# Interface mutations in a minibinder against a DUF2141 domain-containing protein

The target is a DUF2141 domain-containing protein from Pseudomonadota.

Target sequence: MQSIFRTLGLSLLLASGVGAAGLASAAAIEVRVQGVTTAKGTVRVAICDKATFLKDCPYAASAAARVGETVVTVDDLPPGTWAVLSFQDENDNGKLDRNALGIPKERYAFSRDARGRFGPPSFEDAAFVLRDEKAVSYIKLR

Starting minibinder sequence: MEIRKLKTDDDDPYDYYEIIITVPDKNGKPVMYITTEEIPKKLKGKEETLRKEYEKYYEKFKKEEQQ

Predicted complex (target, then binder):
């Protein structure tokens, strides 16, 4: 019976020069997705900036659906203003399925509980600023 | 702690509030805990009630991040 060894390969980037301040400049978002009612499929999270909002977002992560709360973490985010879309992809096709009218067929939610009256919310309503900190965001699917 | 009323329609029976609690981790780096509460529009003192409710969570989250 043996302990699991982890070799911590610390790759130290050698910064030649004065002023190499060690900024661990990556941000992270831990999304605690609530309101998961079935264990079907995958809970997916997309992290979008203004340019990519409602399009193909540059960051994403997922976890197998767990009833109640499913935790999805996205690491190594550059500093920025980010909006989160969470949804339960019940058929595992990798996308938020929509009906013929463009209305989502799967349960979803945006960060900051953003919603639009006759369509999706604005980026500004969903977005929050991250610099180098971690955010733990609770998002309840609807 | 930051409490912010979010946009809502006049015909929505609820107001929505974002609560942000920022605590240091064991290295002093900030961690933001972000949640939203929905509260019936008819209630009074909503921000004061939320502030009292969430005051205790700073120490809880700080303790979790110090472990």
């Amino acid at each position: 019976m043996q302990s699991i060894f982890r070799t911590l390969g610390l790759s130290l980037l050698l910064a030649s020069g004065v002023g190499a301040a060690g900024l661990a400049s990556a941000a992270a978002i831990e999304v605690r997705v609530q309101g998961v009612t079935t264990a079907k499929g995958t809970v997916r999270v997309a992290i979008c900036d203004k340019a990519t909002f409602l399009k193909d977002c540059p960051y994403a992560a997922s976890a197998a659906a767990r009833v109640g709360e499913t935790v999805v973490t996205v690491d190594d985010l550059p500093p920025g203003t980010w909006a989160v879309l969470s949804f339960q992809d019940e058929n595992d096709n990798g996308k938020l399925d929509r009906n013929a009218l463009g209305i989502p067929k799967e349960r979803y939610a945006f960060s900051r509980d953003a919603r639009g009256r006759f369509g999706p919310p604005s980026f500004e309503d969903a977005a929050f600023v991250l610099r180098d900190e971690k955010a733990v965001s609770y998002i309840k699917l609807r | 702690m930051e409490i912010r009323k979010l946009k809502t329609d006049d015909d929505d029976p609820y107001d929505y509030y974002e609560i942000i609690i920022t605590v240091p981790d064991k290295n002093g780096k900030p961690v933001m805990y972000i949640t939203t509460e929905e509260i019936p529009k008819k209630l009074k003192g909503k921000e004061e009630t939320l502030r009292k409710e969430y005051e205790k969570y700073y120490e809880k989250f700080k303790k979790e991040e110090q472990q």

All structures and binding outcomes described here are computed predictions, and none comes from an experiment.

## The paired strands

Trial 1 applies L6G+Y33M to the starting design, the first parent, and the two score about level. Binder Leu6 lies in a loop against target Arg112, a contact that glycine gives up. In the binder's third strand, Met33 covers target Val136 as tyrosine does and also reaches Tyr138, while the binder helix gains contacts with target Tyr138 and Arg32. Gains and losses may cancel, but the mutations are not separated. Neither is kept.

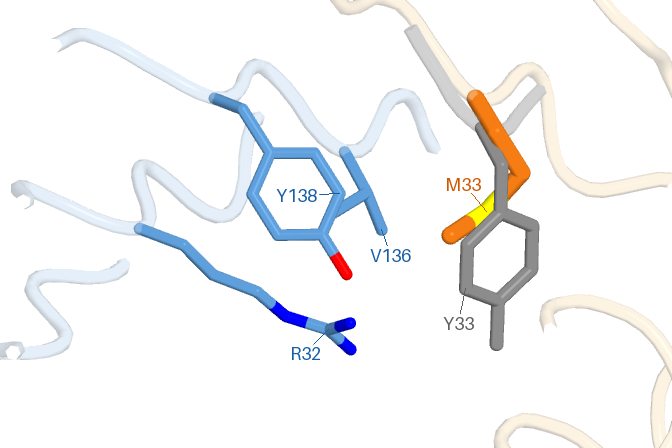
Y33M beside target Arg32, Val136 and Tyr138, with the old side chain in gray, the new one in orange and target residues in blue. Dashes in these pictures mark polar contacts in a single prediction; the description keeps to bonds found in a majority of the models.

Trial 2, M32T, scores above the parent. Binder Met32 rests on target Glu133 and Ala135 and forms backbone hydrogen bonds with Lys134 and Val136; threonine retains only the Val136 bond. Nearby, binder Lys29 trades a hydrogen bond to the backbone of target Asp132 for a salt bridge with Glu133, and binder Pro30 settles against Asp132. A shorter side chain may let this stretch fit the target loop better. M32T is carried forward.

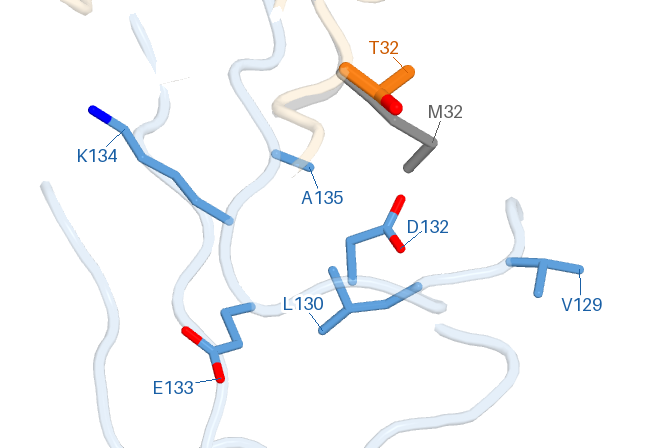
M32T with target Val129, Leu130 and the stretch from Asp132 to Ala135.

Trial 3 introduces T32S+T35M, and the variant is expected to be a stronger binder than the parent. The partners are unchanged: binder residue 32 pairs with target Val136 through its backbone, and binder residue 35 lies against target Tyr138. The longer, nonpolar methionine could cover that ring better, although this trial alone cannot divide the credit. The double mutant becomes the parent.

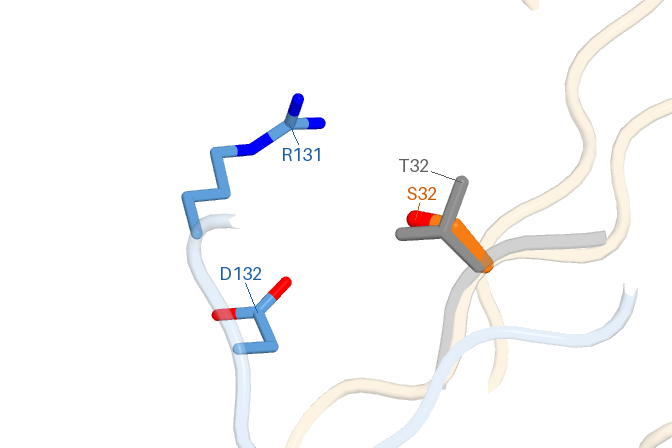
T32S near target Arg131 and Asp132.

In trial 4, the reversion S32T leaves the score essentially unchanged. The backbone bond to target Val136 persists, and binder Tyr16 gains a hydrogen bond to target Arg115. Since serine and threonine appear interchangeable here, T35M is the likely source of the preceding gain. The parent retains Ser32.

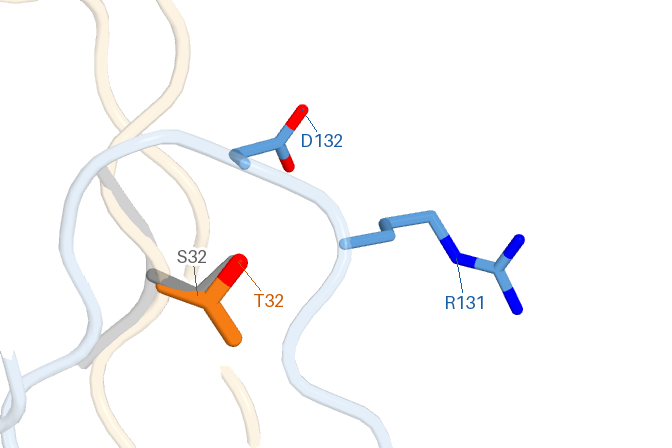
S32T near target Arg131 and Asp132.

## The arginine-rich loop and the Val136 contact

Trial 5, E18R, scores far below the parent. Glu18, in the binder's second strand, lies along target Arg112 and forms a salt bridge with it. Arginine still touches Arg112 but brings a like charge, and the bridge from binder Lys7 to target Asp125 also disappears. Exchanging attraction for repulsion probably accounts for much of the drop, and Glu18 stays.

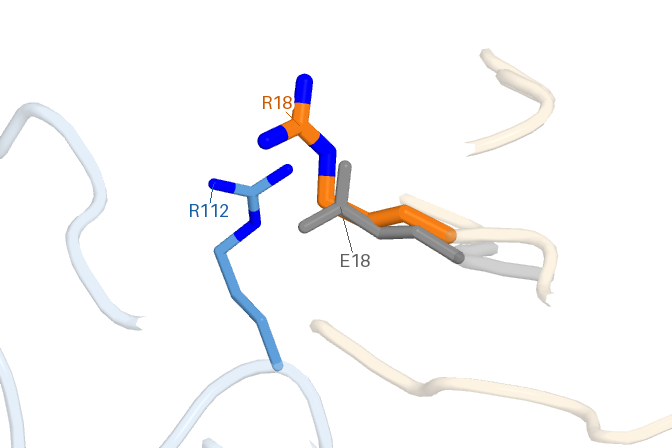
E18R facing target Arg112.

With Y33Q, trial 6 gives what is expected to be a much weaker binder. In the parent, the ring of binder Tyr33 covers target Val136. The variant cannot be placed reliably on the target, so its contacts are unknown. A plausible inference is that the polar amide of glutamine is a poor partner for valine's hydrophobic side chain. The mutation is dropped.

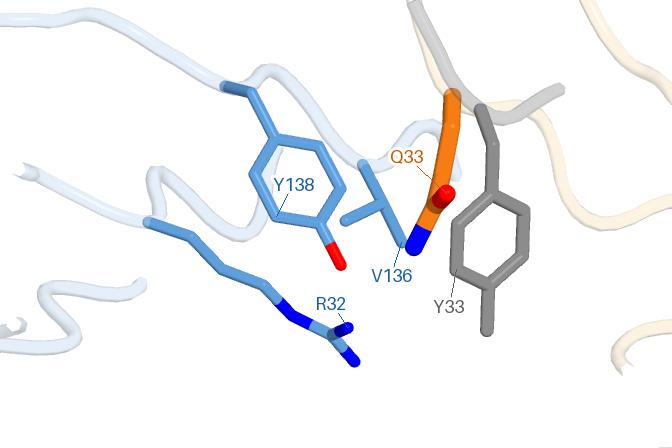
Y33Q, superimposed on the parent's pose, with target Arg32, Val136 and Tyr138.

Trial 7 combines D11H+E18G and scores below the parent. Binder Asp11, in a loop, forms a salt bridge with target Arg117, as Glu18 does with Arg112. Histidine and glycine only graze those arginines, and binder Thr36 loses its contact with Arg112. Removing acidic partners from this basic loop is the likely cost, though each mutation's share is unresolved. Both acids are retained.

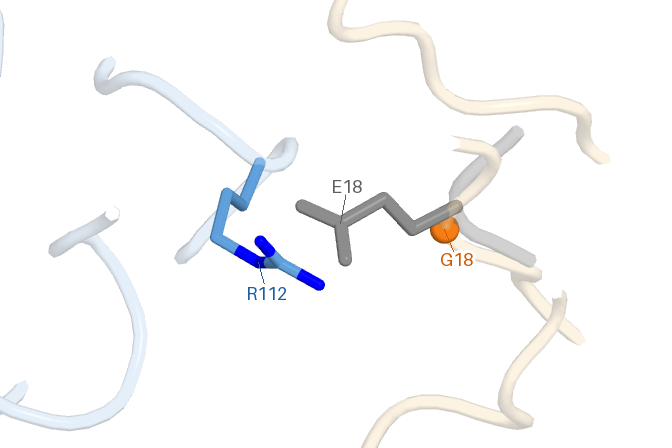
E18G next to target Arg112.

Trial 8 makes the charge reversal R4E, which scores above the parent. Arg4, in the binder's first strand, holds a positive charge close to target Arg112, whereas Glu4 forms a salt bridge with it. No other contact changes, so the gain probably comes from replacing a repulsive pair with an attractive one. R4E joins the parent, where binder Glu4 and Glu18 now share Arg112.

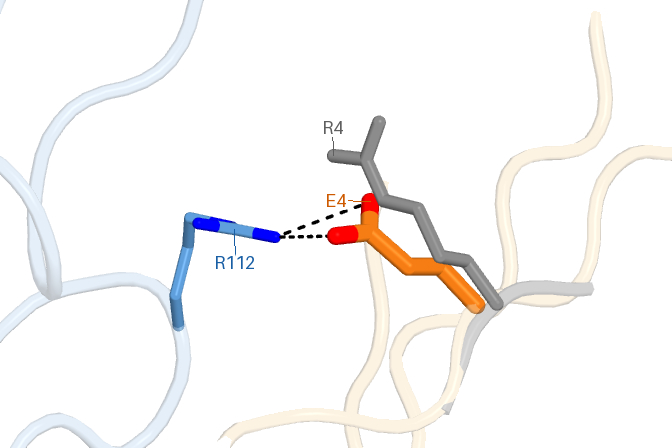
R4E alongside target Arg112.

In trial 9, E18D scores far below the new parent. Aspartate preserves the salt bridge to target Arg112 but, being a methylene shorter, no longer lies against that side chain. Binder Glu4 loses its bridge to Arg112, Lys7 its bridge to target Asp125, and Tyr16 its packing against target Arg115. Binder Glu38 gains a bridge to Arg115, while binder Lys60 approaches the like charge of target Arg32. Charge alone appears insufficient at position 18, where glutamate's reach may keep neighboring contacts aligned. The parent stands.

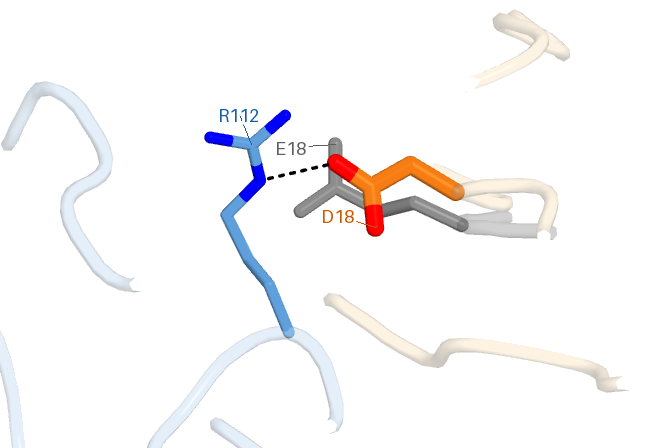
E18D opposite target Arg112.

## The binder helix

Trial 10, F61L, is expected to yield a weaker binder. Phe61, on the binder helix, only brushes target Tyr138, and leucine makes no lasting contact with the target. Binder Lys29 also ceases to rest against target Glu133. These small differences do not clearly explain the result. Phe61 is kept.

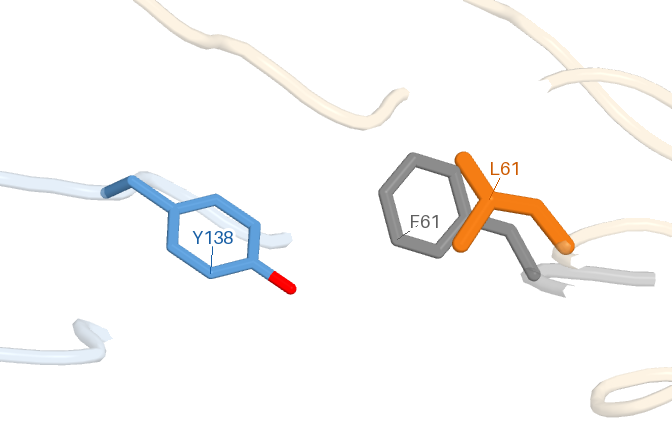
F61L near target Tyr138.

Y57L, in trial 11, scores on a par with the parent. Neither tyrosine nor leucine at this helix position engages the target consistently, which fits the lack of an effect. The mutation is not adopted.

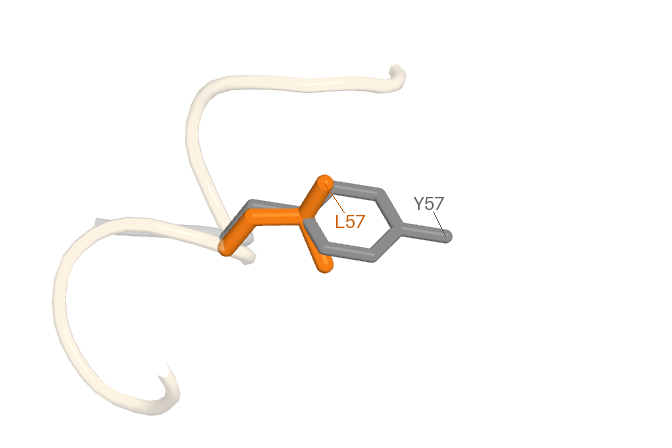
Y57L, with no target residue near enough to be drawn.

## The binder sheet against Val136, Arg112 and Phe128

Trial 12 tests Y33F, and predicted binding is about the same. Phenylalanine covers target Val136 as tyrosine does, so the hydroxyl seems dispensable. Together with the methionine and glutamine variants, this suggests that binder position 33 mainly needs a sizable hydrophobic surface. Tyr33 remains in the parent.

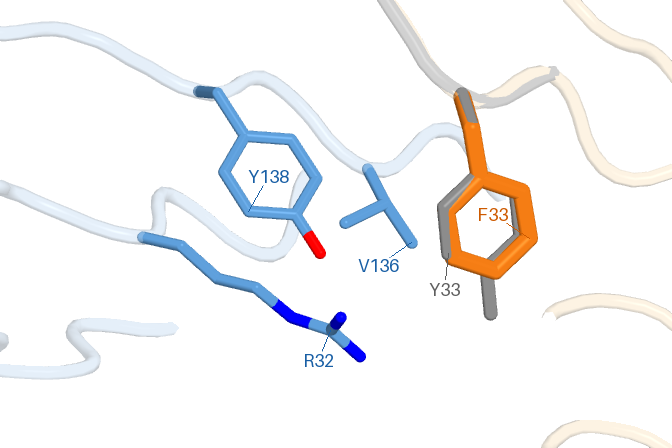
Y33F with target Arg32, Val136 and Tyr138.

The E18Y variant of trial 13 scores below the parent. Tyrosine lies against target Arg112 but cannot form the salt bridge. Among other shifts, binder Ile34 moves from target Phe128 to Ser137, and binder Glu2 and Ser32 gain polar contacts with target Arg131 and Asp132, respectively. Aspartate offers charge without packing and tyrosine packing without charge, so position 18 apparently needs both. Glutamate is retained.

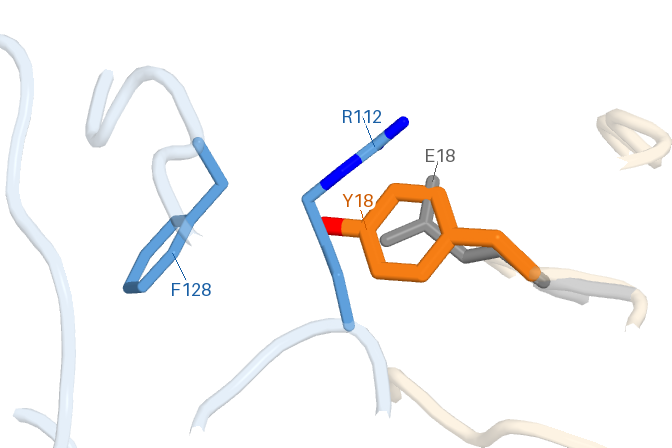
E18Y with target Arg112 and Phe128.

Trial 14, I34Y, scores about level with the parent. Binder Ile34 touches target Phe128 while its backbone pairs with Val136 and Tyr138. Tyrosine preserves all of this and extends to target Ala135, and binder Phe61 closes on Tyr138. The site seems to have room for a ring without rewarding the extra contact, and the parent is unchanged.

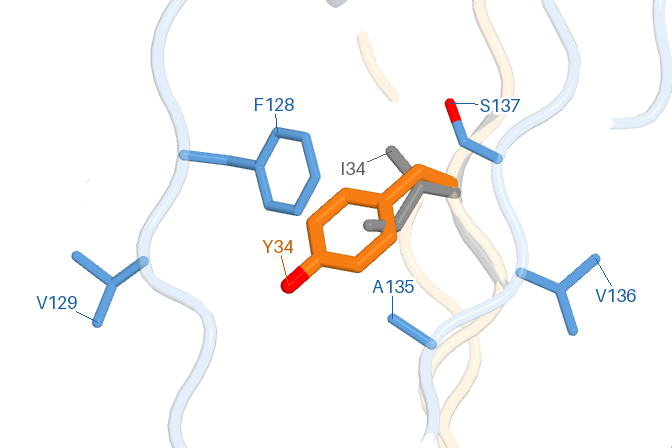
I34Y among target Phe128, Val129, Ala135, Val136 and Ser137.

## The Glu133 loop and the binder's second and third strands

In trial 15, K29Y is expected to give a weaker binder than the parent. Binder Lys29 lies along target Glu133 and pairs with its charge, whereas tyrosine finds no stable partner. Binder Ser32 gains a backbone hydrogen bond to target Lys134, which apparently does not make up for losing Glu133. The mutation is set aside.

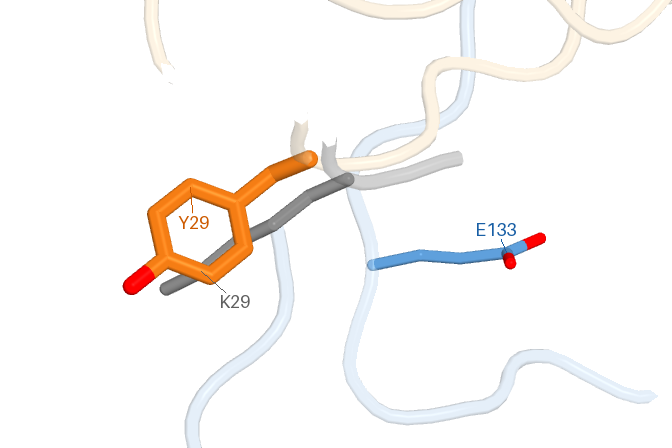
K29Y beside target Glu133.

Trial 16 introduces T22P with no appreciable change in score. This position in the binder's second strand has no persistent target contact with either residue, and the only new contact is between binder Phe61 and target Tyr138. Proline often disrupts strands because it lacks a backbone amide hydrogen, but no penalty is evident here. Thr22 stays.

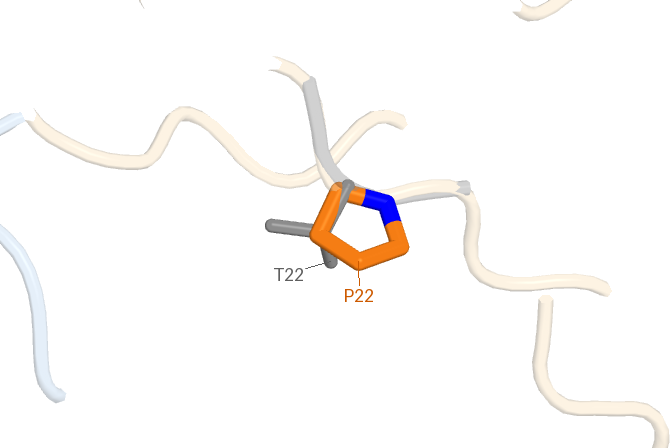
T22P, with no target residue within drawing range.

I34L, in trial 17, is expected to bind about as well as the parent. Leucine maintains the contact with target Phe128 and the backbone bonds to Val136 and Tyr138, and binder Phe61 again meets Tyr138. Hydrophobic contact at position 34 seems to matter more than exact shape. The parent keeps isoleucine.

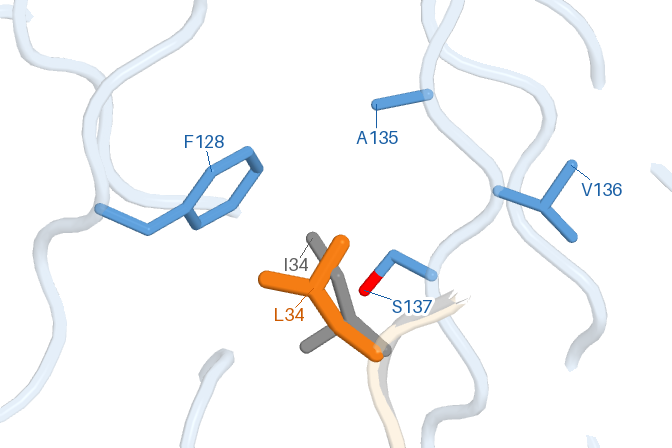
I34L with target Phe128, Ala135, Val136 and Ser137.

Trial 18, E18D+I34Q, scores below the parent. Binder Asp18 again bridges to target Arg112 without lying against it, and binder Glu38 pairs with target Arg115. Binder Gln34 holds the backbone pairing but exchanges contact with target Phe128 for a hydrogen bond to Ser137. Because E18D alone produces a larger drop, this loss cannot be assigned to glutamine, which may even soften it. Neither mutation is carried forward.

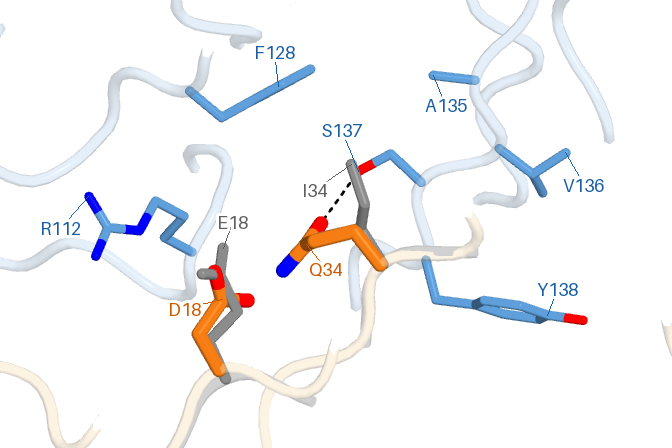
E18D+I34Q with target Arg112, Phe128 and the strand from Ala135 to Tyr138.

With K29T, trial 19 scores below the parent. The short, uncharged threonine loses hold of target Glu133. Target Lys134 switches its salt bridge from binder Glu65 to Asp25 and gains a backbone bond with binder Ser32. That replacements as different as tyrosine and threonine both lower the score suggests that the long, positive side chain of lysine is what counts. Lys29 is retained.

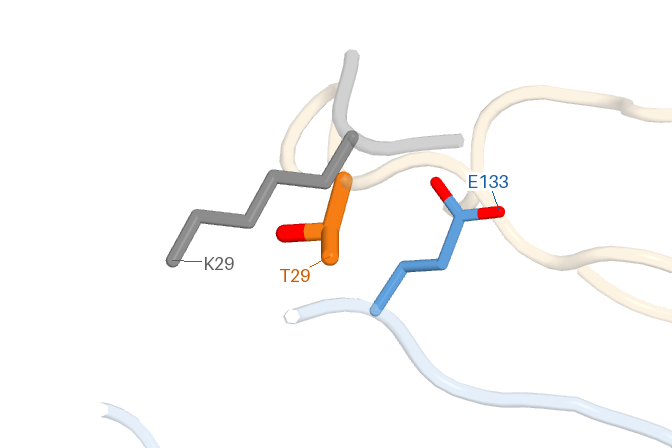
K29T beside target Glu133.

## The complete interface

The best design of the series is the parent established in trial 8. It differs from the start by R4E+M32S+T35M and scores far above it, and its interface is predicted with confidence.

Final minibinder sequence: MEIEKLKTDDDDPYDYYEIIITVPDKNGKPVSYIMTEEIPKKLKGKEETLRKEYEKYYEKFKKEEQQ

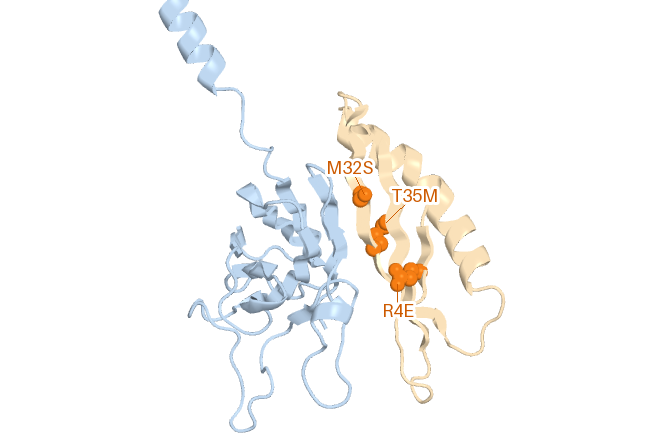
The whole final complex, with the target in pale blue, the binder in pale orange and side chains that differ from the start as orange spheres.

The predictions favor a binder strand that pairs with the backbone of target Val136 and Tyr138 through positions 32 and 34. Along that strand they favor a small residue, serine or threonine, at 32 and a large hydrophobic one, such as tyrosine or phenylalanine, at 33 over target Val136. Isoleucine, leucine and tyrosine serve about equally at 34 against target Phe128, and methionine appears preferable to threonine at 35 against target Tyr138.

On either side of the strand, the predictions favor complementary charges with adequate reach. Target Arg112 is best met by glutamates at binder positions 4 and 18, and target Glu133 by lysine at 29. Binder Asp11 and Lys7 pair with target Arg117 and Asp125, although neither is tested alone. Phenylalanine is preferred to leucine at binder position 61, for reasons the contacts leave unclear.

The binder features that the predictions disfavor are a positive charge near target Arg112, a shortened or neutral side chain at 18, an uncharged residue at 29, methionine at 32 and glutamine at 33. Added contacts do not reliably raise predicted affinity, particularly when they come at the expense of a well-placed salt bridge.